# Side-chain swaps in a minibinder against tRNA-specific adenosine deaminase

The target is tRNA-specific adenosine deaminase.

Target sequence: MQTQNFSAEDEQFMRRAMQLAHQAELEGEVPVGAVLVRDGQIIAEGWNRSIITHDATAHAEIQVLRKAGQVVENYRLVDTTLYVTLEPCPMCAGALLHSRVRRIVFGAPDLKAGAAGTVLNLFESEAAYHYAQIEKGLLESECREQLQQFFRRRRQEIKEAKRQQQTDGGNQSETTSE

Starting binder sequence: QIAEELEEFLEEVDSGELDDYEDEYIQYDLQFIILDLSEEELEELLEENGVESKQDLFNALWEQVKEAKKNQ

Predicted starting complex, target first:
Amino acid sequence: MQTQNFSAEDEQFMRRAMQLAHQAELEGEVPVGAVLVRDGQIIAEGWNRSIITHDATAHAEIQVLRKAGQVVENYRLVDTTLYVTLEPCPMCAGALLHSRVRRIVFGAPDLKAGAAGTVLNLFESEAAYHYAQIEKGLLESECREQLQQFFRRRRQEIKEAKRQQQTDGGNQSETTSE
Amino acid sequence: QIAEELEEFLEEVDSGELDDYEDEYIQYDLQFIILDLSEEELEELLEENGVESKQDLFNALWEQVKEAKKNQ
Repeated sequence: MQTQNFSAEDEQFMRRAMQLAHQAELEGEVPVGAVLVRDGQIIAEGWNRSIITHDATAHAEIQVLRKAGQVVENYRLVDTTLYVTLEPCPMCAGALLHSRVRRIVFGAPDLKAGAAGTVLNLFESEAAYHYAQIEKGLLESECREQLQQFFRRRRQEIKEAKRQQQTDGGNQSETTSE
Repeated sequence: QIAEELEEFLEEVDSGELDDYEDEYIQYDLQFIILDLSEEELEELLEENGVESKQDLFNALWEQVKEAKKNQ
């Protein structure tokens, strides 16, 4: 497992991002959370809201960038650090480059769509018009487990719903033991 | 432990228990199962699937899942 030297402050910010990921989970969303920090202070927070907002772009990172832009009244978010619990996808990586975020710290890698080194790396592309430092693995196991537990629960819910559908449509299952 | 979860997951796909599970969520579930494998389990699965990375393993197993869903 790859890690970097992270400060206690870095861990504190990622733990806040994990709390926000839990907020996404409570809303029935994939639990991804993010915070944007400037000068040691959180200037914006966000979590995944794609389903509830009916907006394919409403990832945690995009929500944070939109809020931060309003707070500072500038789309250029220079001298900031983003902490996000899951590796940015290509959409979010592009948005982070446009926003001039200086440092991106993520927890868990994304084998499906990770654009900060796992599937591809948009931050090292020659087309990148802003250089950002990418640091991976902050609280990686905890961030991964948070996501994994969500999907384990969703899998069980789907299986339970299917069993009830089959019972309602035909043969009764045997009585439960006690 | 984790290898048992992967085997169970793939059996659930094959049996149709997860037919109502969205493909995107199947992909998320699969990747985090892979990321949680021990080094020994990972090395065995990489060799069994003829691949050299977690990303390639994910892609190979996702193709297996897609094929299994076609047969249902």

All structures and outcomes described here are computed predictions, and none is measured.

## The second helix and its flanks

The first variant carries Tyr25Asp and Gln55Val. Binder Tyr25, in the second helix, rests against target Val30, Phe150 and Phe151, while binder Gln55, in the fourth, touches target Val119. The predicted grip on the target tightens. Asp25 stays against target Phe151 and forms a salt bridge with target Arg154, and Val55 contacts target Leu111, Thr118 and Val119. Either the charge pair or the wider nonpolar contact could be responsible. This variant becomes the parent sequence, on which further swaps are made.

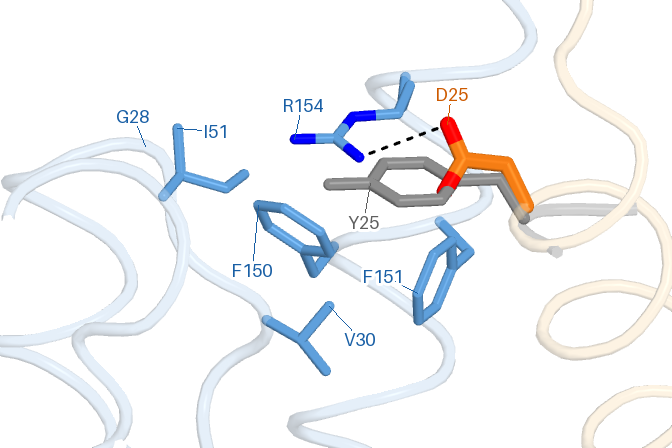
Tyr25Asp, with the old side chain in gray, the new one in orange, and target residues including Val30, Phe150, Phe151 and Arg154 in blue. Here and below, any dashes link polar atoms that lie close in one sampled model; the description keeps to bonds found in a majority of the models.

Phe9Glu and Gln27Ala replace a first-helix ring lying against target Arg155 and an amide hydrogen-bonded to target Lys112. In the model, this variant probably binds far less strongly, and it is set aside. Glu9 gains a salt bridge with target Arg155, while Ala27 scarcely reaches target Lys112. An added charge pair apparently cannot make up for losing the ring, the amide or both.

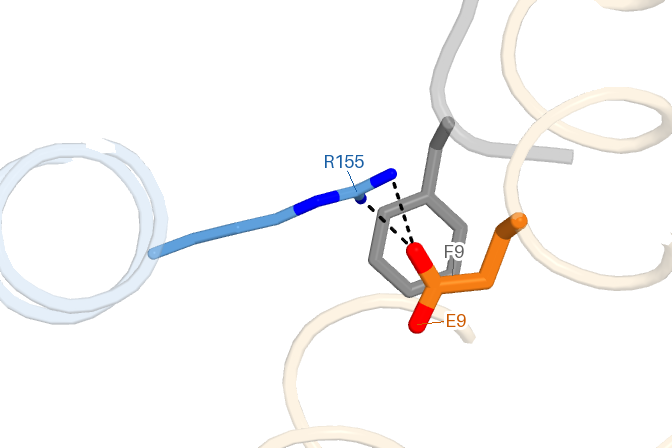
Phe9Glu beside target Arg155.

Tyr21Met and Tyr28Gly remove two aromatic rings. Binder Tyr21 hydrogen-bonds to the target backbone at Phe151 and leans on target Arg154, Arg155 and Ile158, while binder Tyr28 touches target Val30 and Phe151. Predicted binding strength seems level with the parent sequence, which is retained. Met21 still meets target Arg155 and Ile158, and Gly28 only grazes target Phe151. Neither ring appears essential.

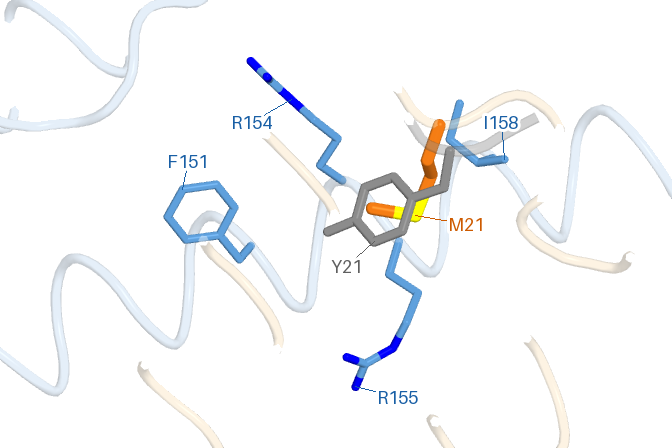
Tyr21Met with target Phe151, Arg154, Arg155 and Ile158.

Tyr28Gly returns with Asp36Gly. Besides the ring on target Val30 and Phe151, this removes a carboxylate that pairs with target Arg144 and Arg152 and hydrogen-bonds to target Gln148. The modelled grip tightens, and both swaps join the parent sequence. The glycines hardly touch the target, so the contacts do not explain the gain. Since Tyr28Gly brings no net benefit alongside Tyr21Met, Asp36Gly may contribute, but neither swap is isolated.

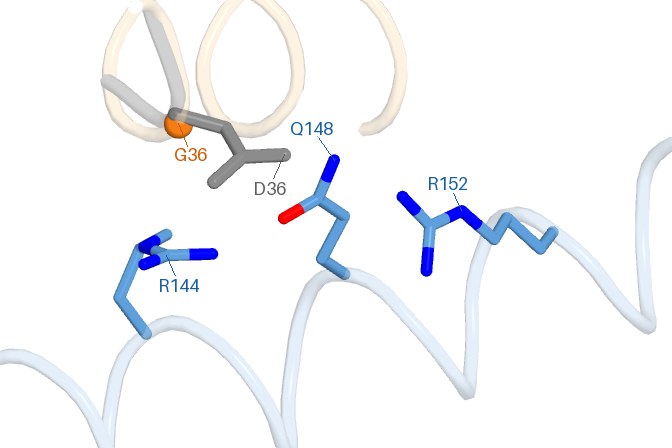
Asp36Gly with target Arg144, Gln148 and Arg152.

## The first helix, the adjoining loop and binder position 58

Glu12Asp shortens a side chain paired with target Lys159, and Phe58Tyr adds a hydroxyl to a ring set against target Leu111 and Lys112. By prediction, the variant probably binds about as strongly as the parent sequence, which stands. Both new residues keep the old contacts, as is plausible for swaps that preserve charge and aromatic character.

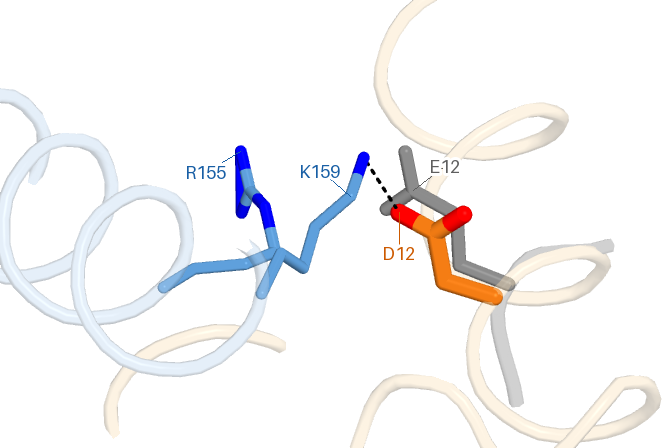
Glu12Asp near target Arg155 and Lys159.

Phe9Met and Glu12Leu replace the ring on target Arg155 and the acidic partner of target Lys159. Computed binding strength seems about unchanged, and neither swap is kept. Both new side chains lie against target Arg155, and Leu12 also meets target Lys159. Packing along the aliphatic stems of these basic residues may offset the lost salt bridge.

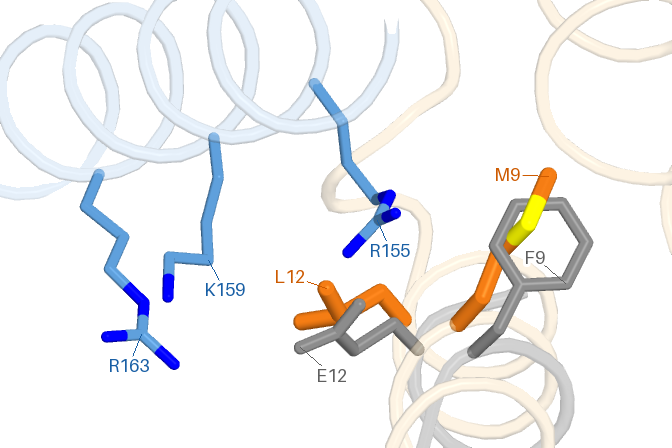
Glu12Leu and Phe9Met with target Arg155, Lys159 and Arg163.

Phe9Tyr alters the same ring on target Arg155, while Glu17Ala trims a loop residue that only brushes target Ile158, Lys159 and Lys162. The predicted grip loosens, and the variant is dropped. Tyr9 keeps its contact, and the Ala17 backbone hydrogen-bonds to target Lys162, but binder Tyr21 loses its hold on target Phe151 and Arg154. A shift of the loop, prompted by either swap, may be the cost.

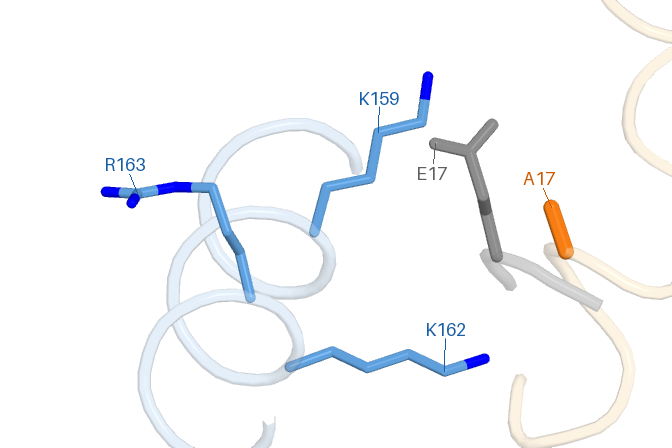
Glu17Ala near target Lys159, Lys162 and Arg163.

Glu12Trp and Gln27Trp put large rings in place of the salt bridge to target Lys159 and the hydrogen bond to target Lys112. As modelled, this variant probably binds less strongly, so the parent sequence stays. Trp12 spreads over target Arg155, Ile158 and Lys159, while binder Leu18 loses its contacts there. Trp27 touches target Lys112 without a hydrogen bond. Crowding of the loop and the missing bond are both plausible causes.

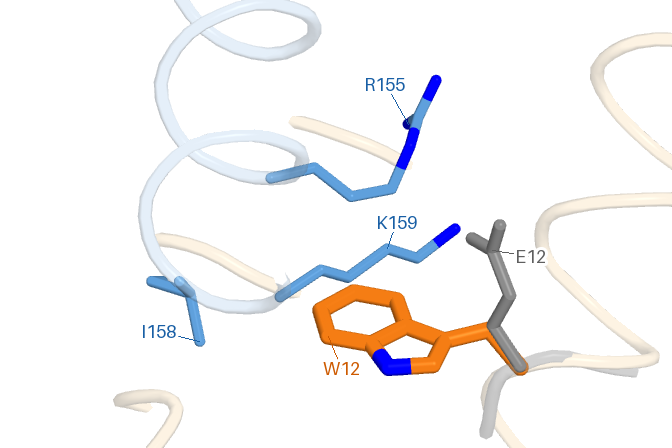
Glu12Trp with target Arg155, Ile158 and Lys159.

Glu12Asp, again shortening the partner of target Lys159, is next combined with Glu17Gln at the loop position that skims target Ile158, Lys159 and Lys162. Expected binding strength seems on a par with the parent sequence, and the swaps are not adopted. Asp12 keeps the salt bridge, and Gln17 settles against the same lysine. The charge at binder position 17 appears dispensable.

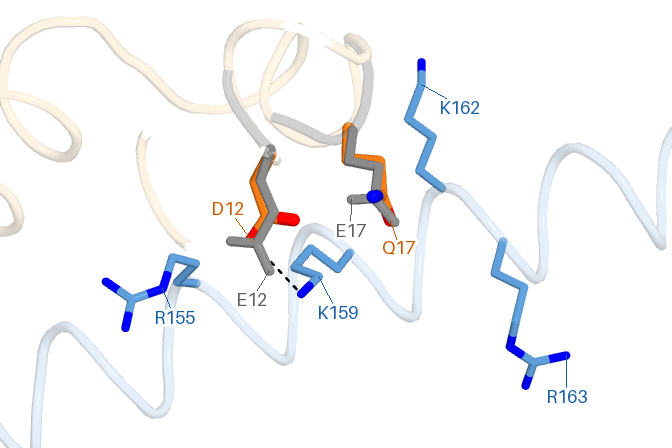
Glu12Asp and Glu17Gln with target Arg155, Lys159, Lys162 and Arg163.

Gly28Val adds a side chain where the binder only grazes target Phe151, and Phe58Glu replaces the ring on target Leu111 and Lys112. The computed grip loosens sharply, and the variant is discarded. Val28 reaches target Phe151, but Glu58 makes no lasting contact with the target. Because tyrosine is tolerated at binder position 58, loss of aromatic packing is a likely cause, although a β-branched valine within the helix could also contribute.

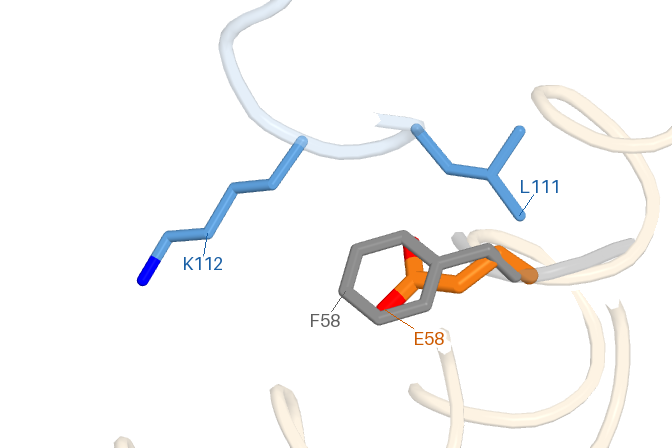
Phe58Glu beside target Leu111 and Lys112.

## The binder's N-terminal contact

Glu5Ile and Glu12Ile remove two negative charges. Binder Glu5 forms salt bridges with target Arg152 and Arg155 and a hydrogen bond with target Gln148, while binder Glu12 pairs with target Lys159. The variant is predicted to bind far less strongly and is not kept. Ile5 has only a glancing contact with target Arg152, whereas Ile12 still rests on target Lys159. Since leucine is tolerated at binder position 12, the loss of Glu5 is the likelier cause.

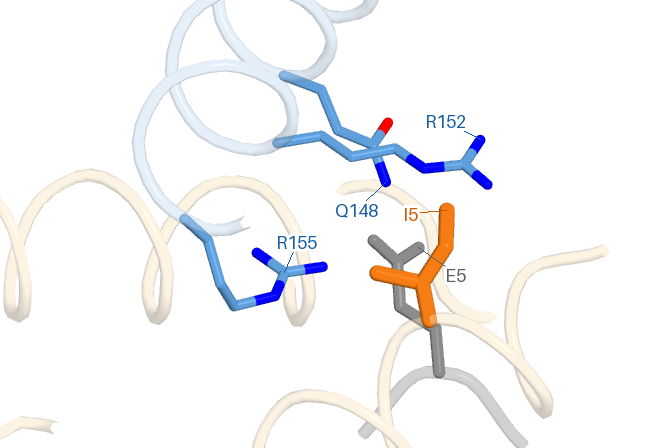
Glu5Ile with target Gln148, Arg152 and Arg155.

Glu5Arg reverses the charge facing target Arg152 and Arg155, and Glu17Asn changes the loop residue lying loosely by target Lys162. Modelled binding strength seems far lower than for the parent sequence, which is retained. Arg5 brings a positive charge close to target Arg152, and Asn17 remains nearly free of the target. Repulsion and lost salt bridges probably account for much of the drop, though binder Leu18 and Tyr21 also lose contacts.

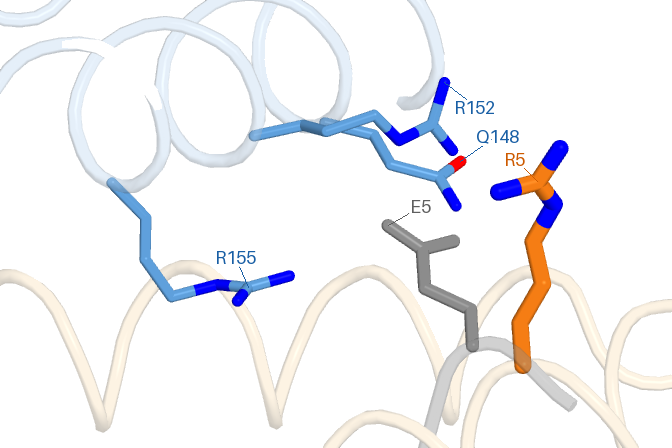
Glu5Arg with target Gln148, Arg152 and Arg155.

## The middle and end of the second helix

Asp19Ala affects a loop residue just within reach of target Lys162, and Leu35Ala shortens a side chain nestled against target Pro109, Leu111 and Arg144. The predicted grip neither tightens nor loosens appreciably, and the parent sequence stands. Ala19 stays peripheral, and Ala35 retains only target Arg144. Other binder residues still surround target Leu111, which may cushion the loss.

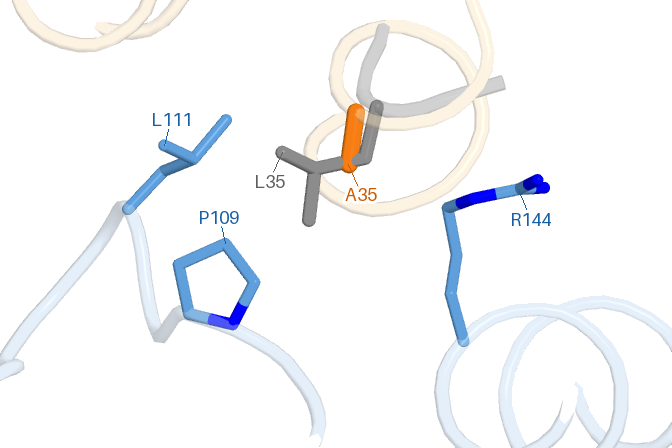
Leu35Ala with target Pro109, Leu111 and Arg144.

Asp29Leu replaces a residue that lies on target Phe151 and pairs with target Arg155, while Gly36Asp restores the starting aspartate where glycine hardly meets target Arg144 and Gln148. In the model, the variant probably binds less strongly, and it is set aside. Leu29 contacts target Phe151, Arg152 and Arg155 without a salt bridge. Asp36 regains its salt bridges and its hydrogen bond to target Gln148, while binder Glu5 loses its own bond to that glutamine. The result fits the earlier hint that Asp36 is unhelpful, but Leu29 may share the blame.

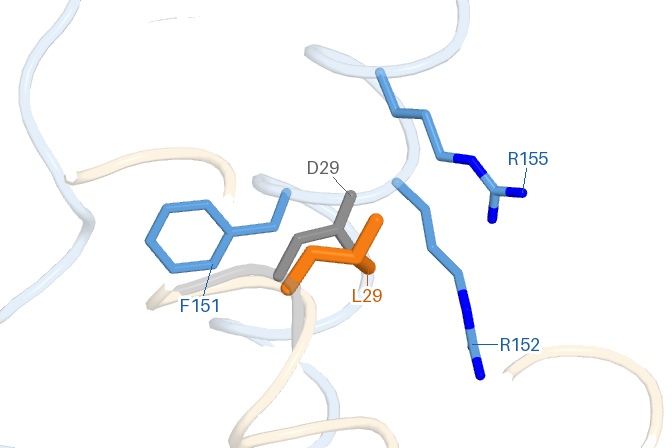
Asp29Leu with target Phe151, Arg152 and Arg155.

Asp29Trp removes the same partner of target Arg155, and Ile33Tyr enlarges a residue in faint contact with target Gln148 and Arg155. Predicted binding strength seems level with the parent sequence, so neither swap is carried forward. Trp29 lies across target Phe151, Arg152 and Arg155, while Tyr33 remains marginal. The broad ring may compensate for the salt bridges to target Arg155 lost from binder positions 5 and 29, perhaps helped by a new one from binder Glu12.

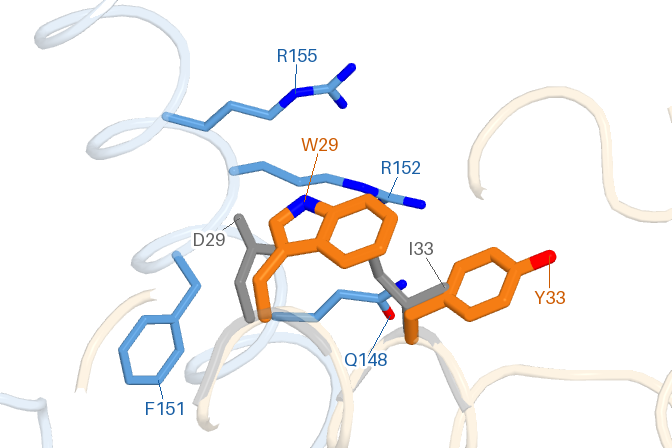
Asp29Trp and Ile33Tyr with target Gln148, Phe151, Arg152 and Arg155.

## The interface as a whole

The best design carries Tyr25Asp, Tyr28Gly, Asp36Gly and Gln55Val. It is predicted to bind far more strongly than the starting binder, and its interface is modelled with confidence.

Final binder sequence: QIAEELEEFLEEVDSGELDDYEDEDIQGDLQFIILGLSEEELEELLEENGVESKVDLFNALWEQVKEAKKNQ

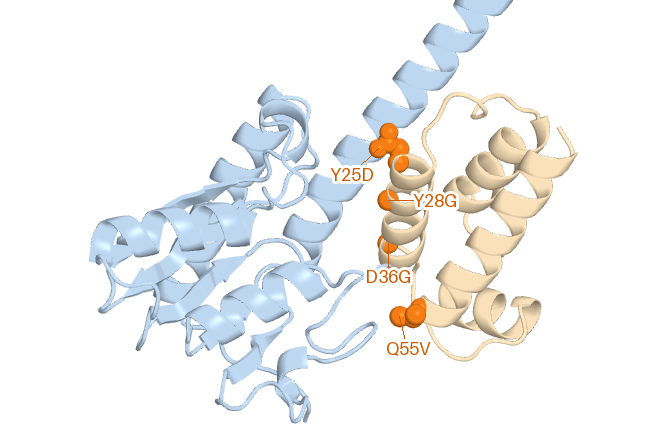
The final complex, with the target in pale blue, the binder in pale orange and the side chains that differ from the start as orange spheres.

Along the target's basic helix, the predictions favor a mix of acidic and nonpolar side chains. The clearest preference is for binder Glu5 facing target Arg152 and Arg155. Binder Asp25 suits target Arg154, and phenylalanine or methionine fits binder position 9. Around target Leu111 and Lys112, the favored binder has an aromatic ring at 58, valine at 55 and a hydrogen-bonding glutamine at 27. Binder Gln31 and Phe32 also sit in the interface but are untested.

With the caveat that every swap is made in a pair, the predictions disfavor removing or reversing the charge at binder position 5, putting glutamate at 9 or 58, and combining bulky rings at 12 and 27. Glycine serves at binder positions 28 and 36 despite the contacts it gives up, so additional salt bridges alone do not ensure stronger predicted binding.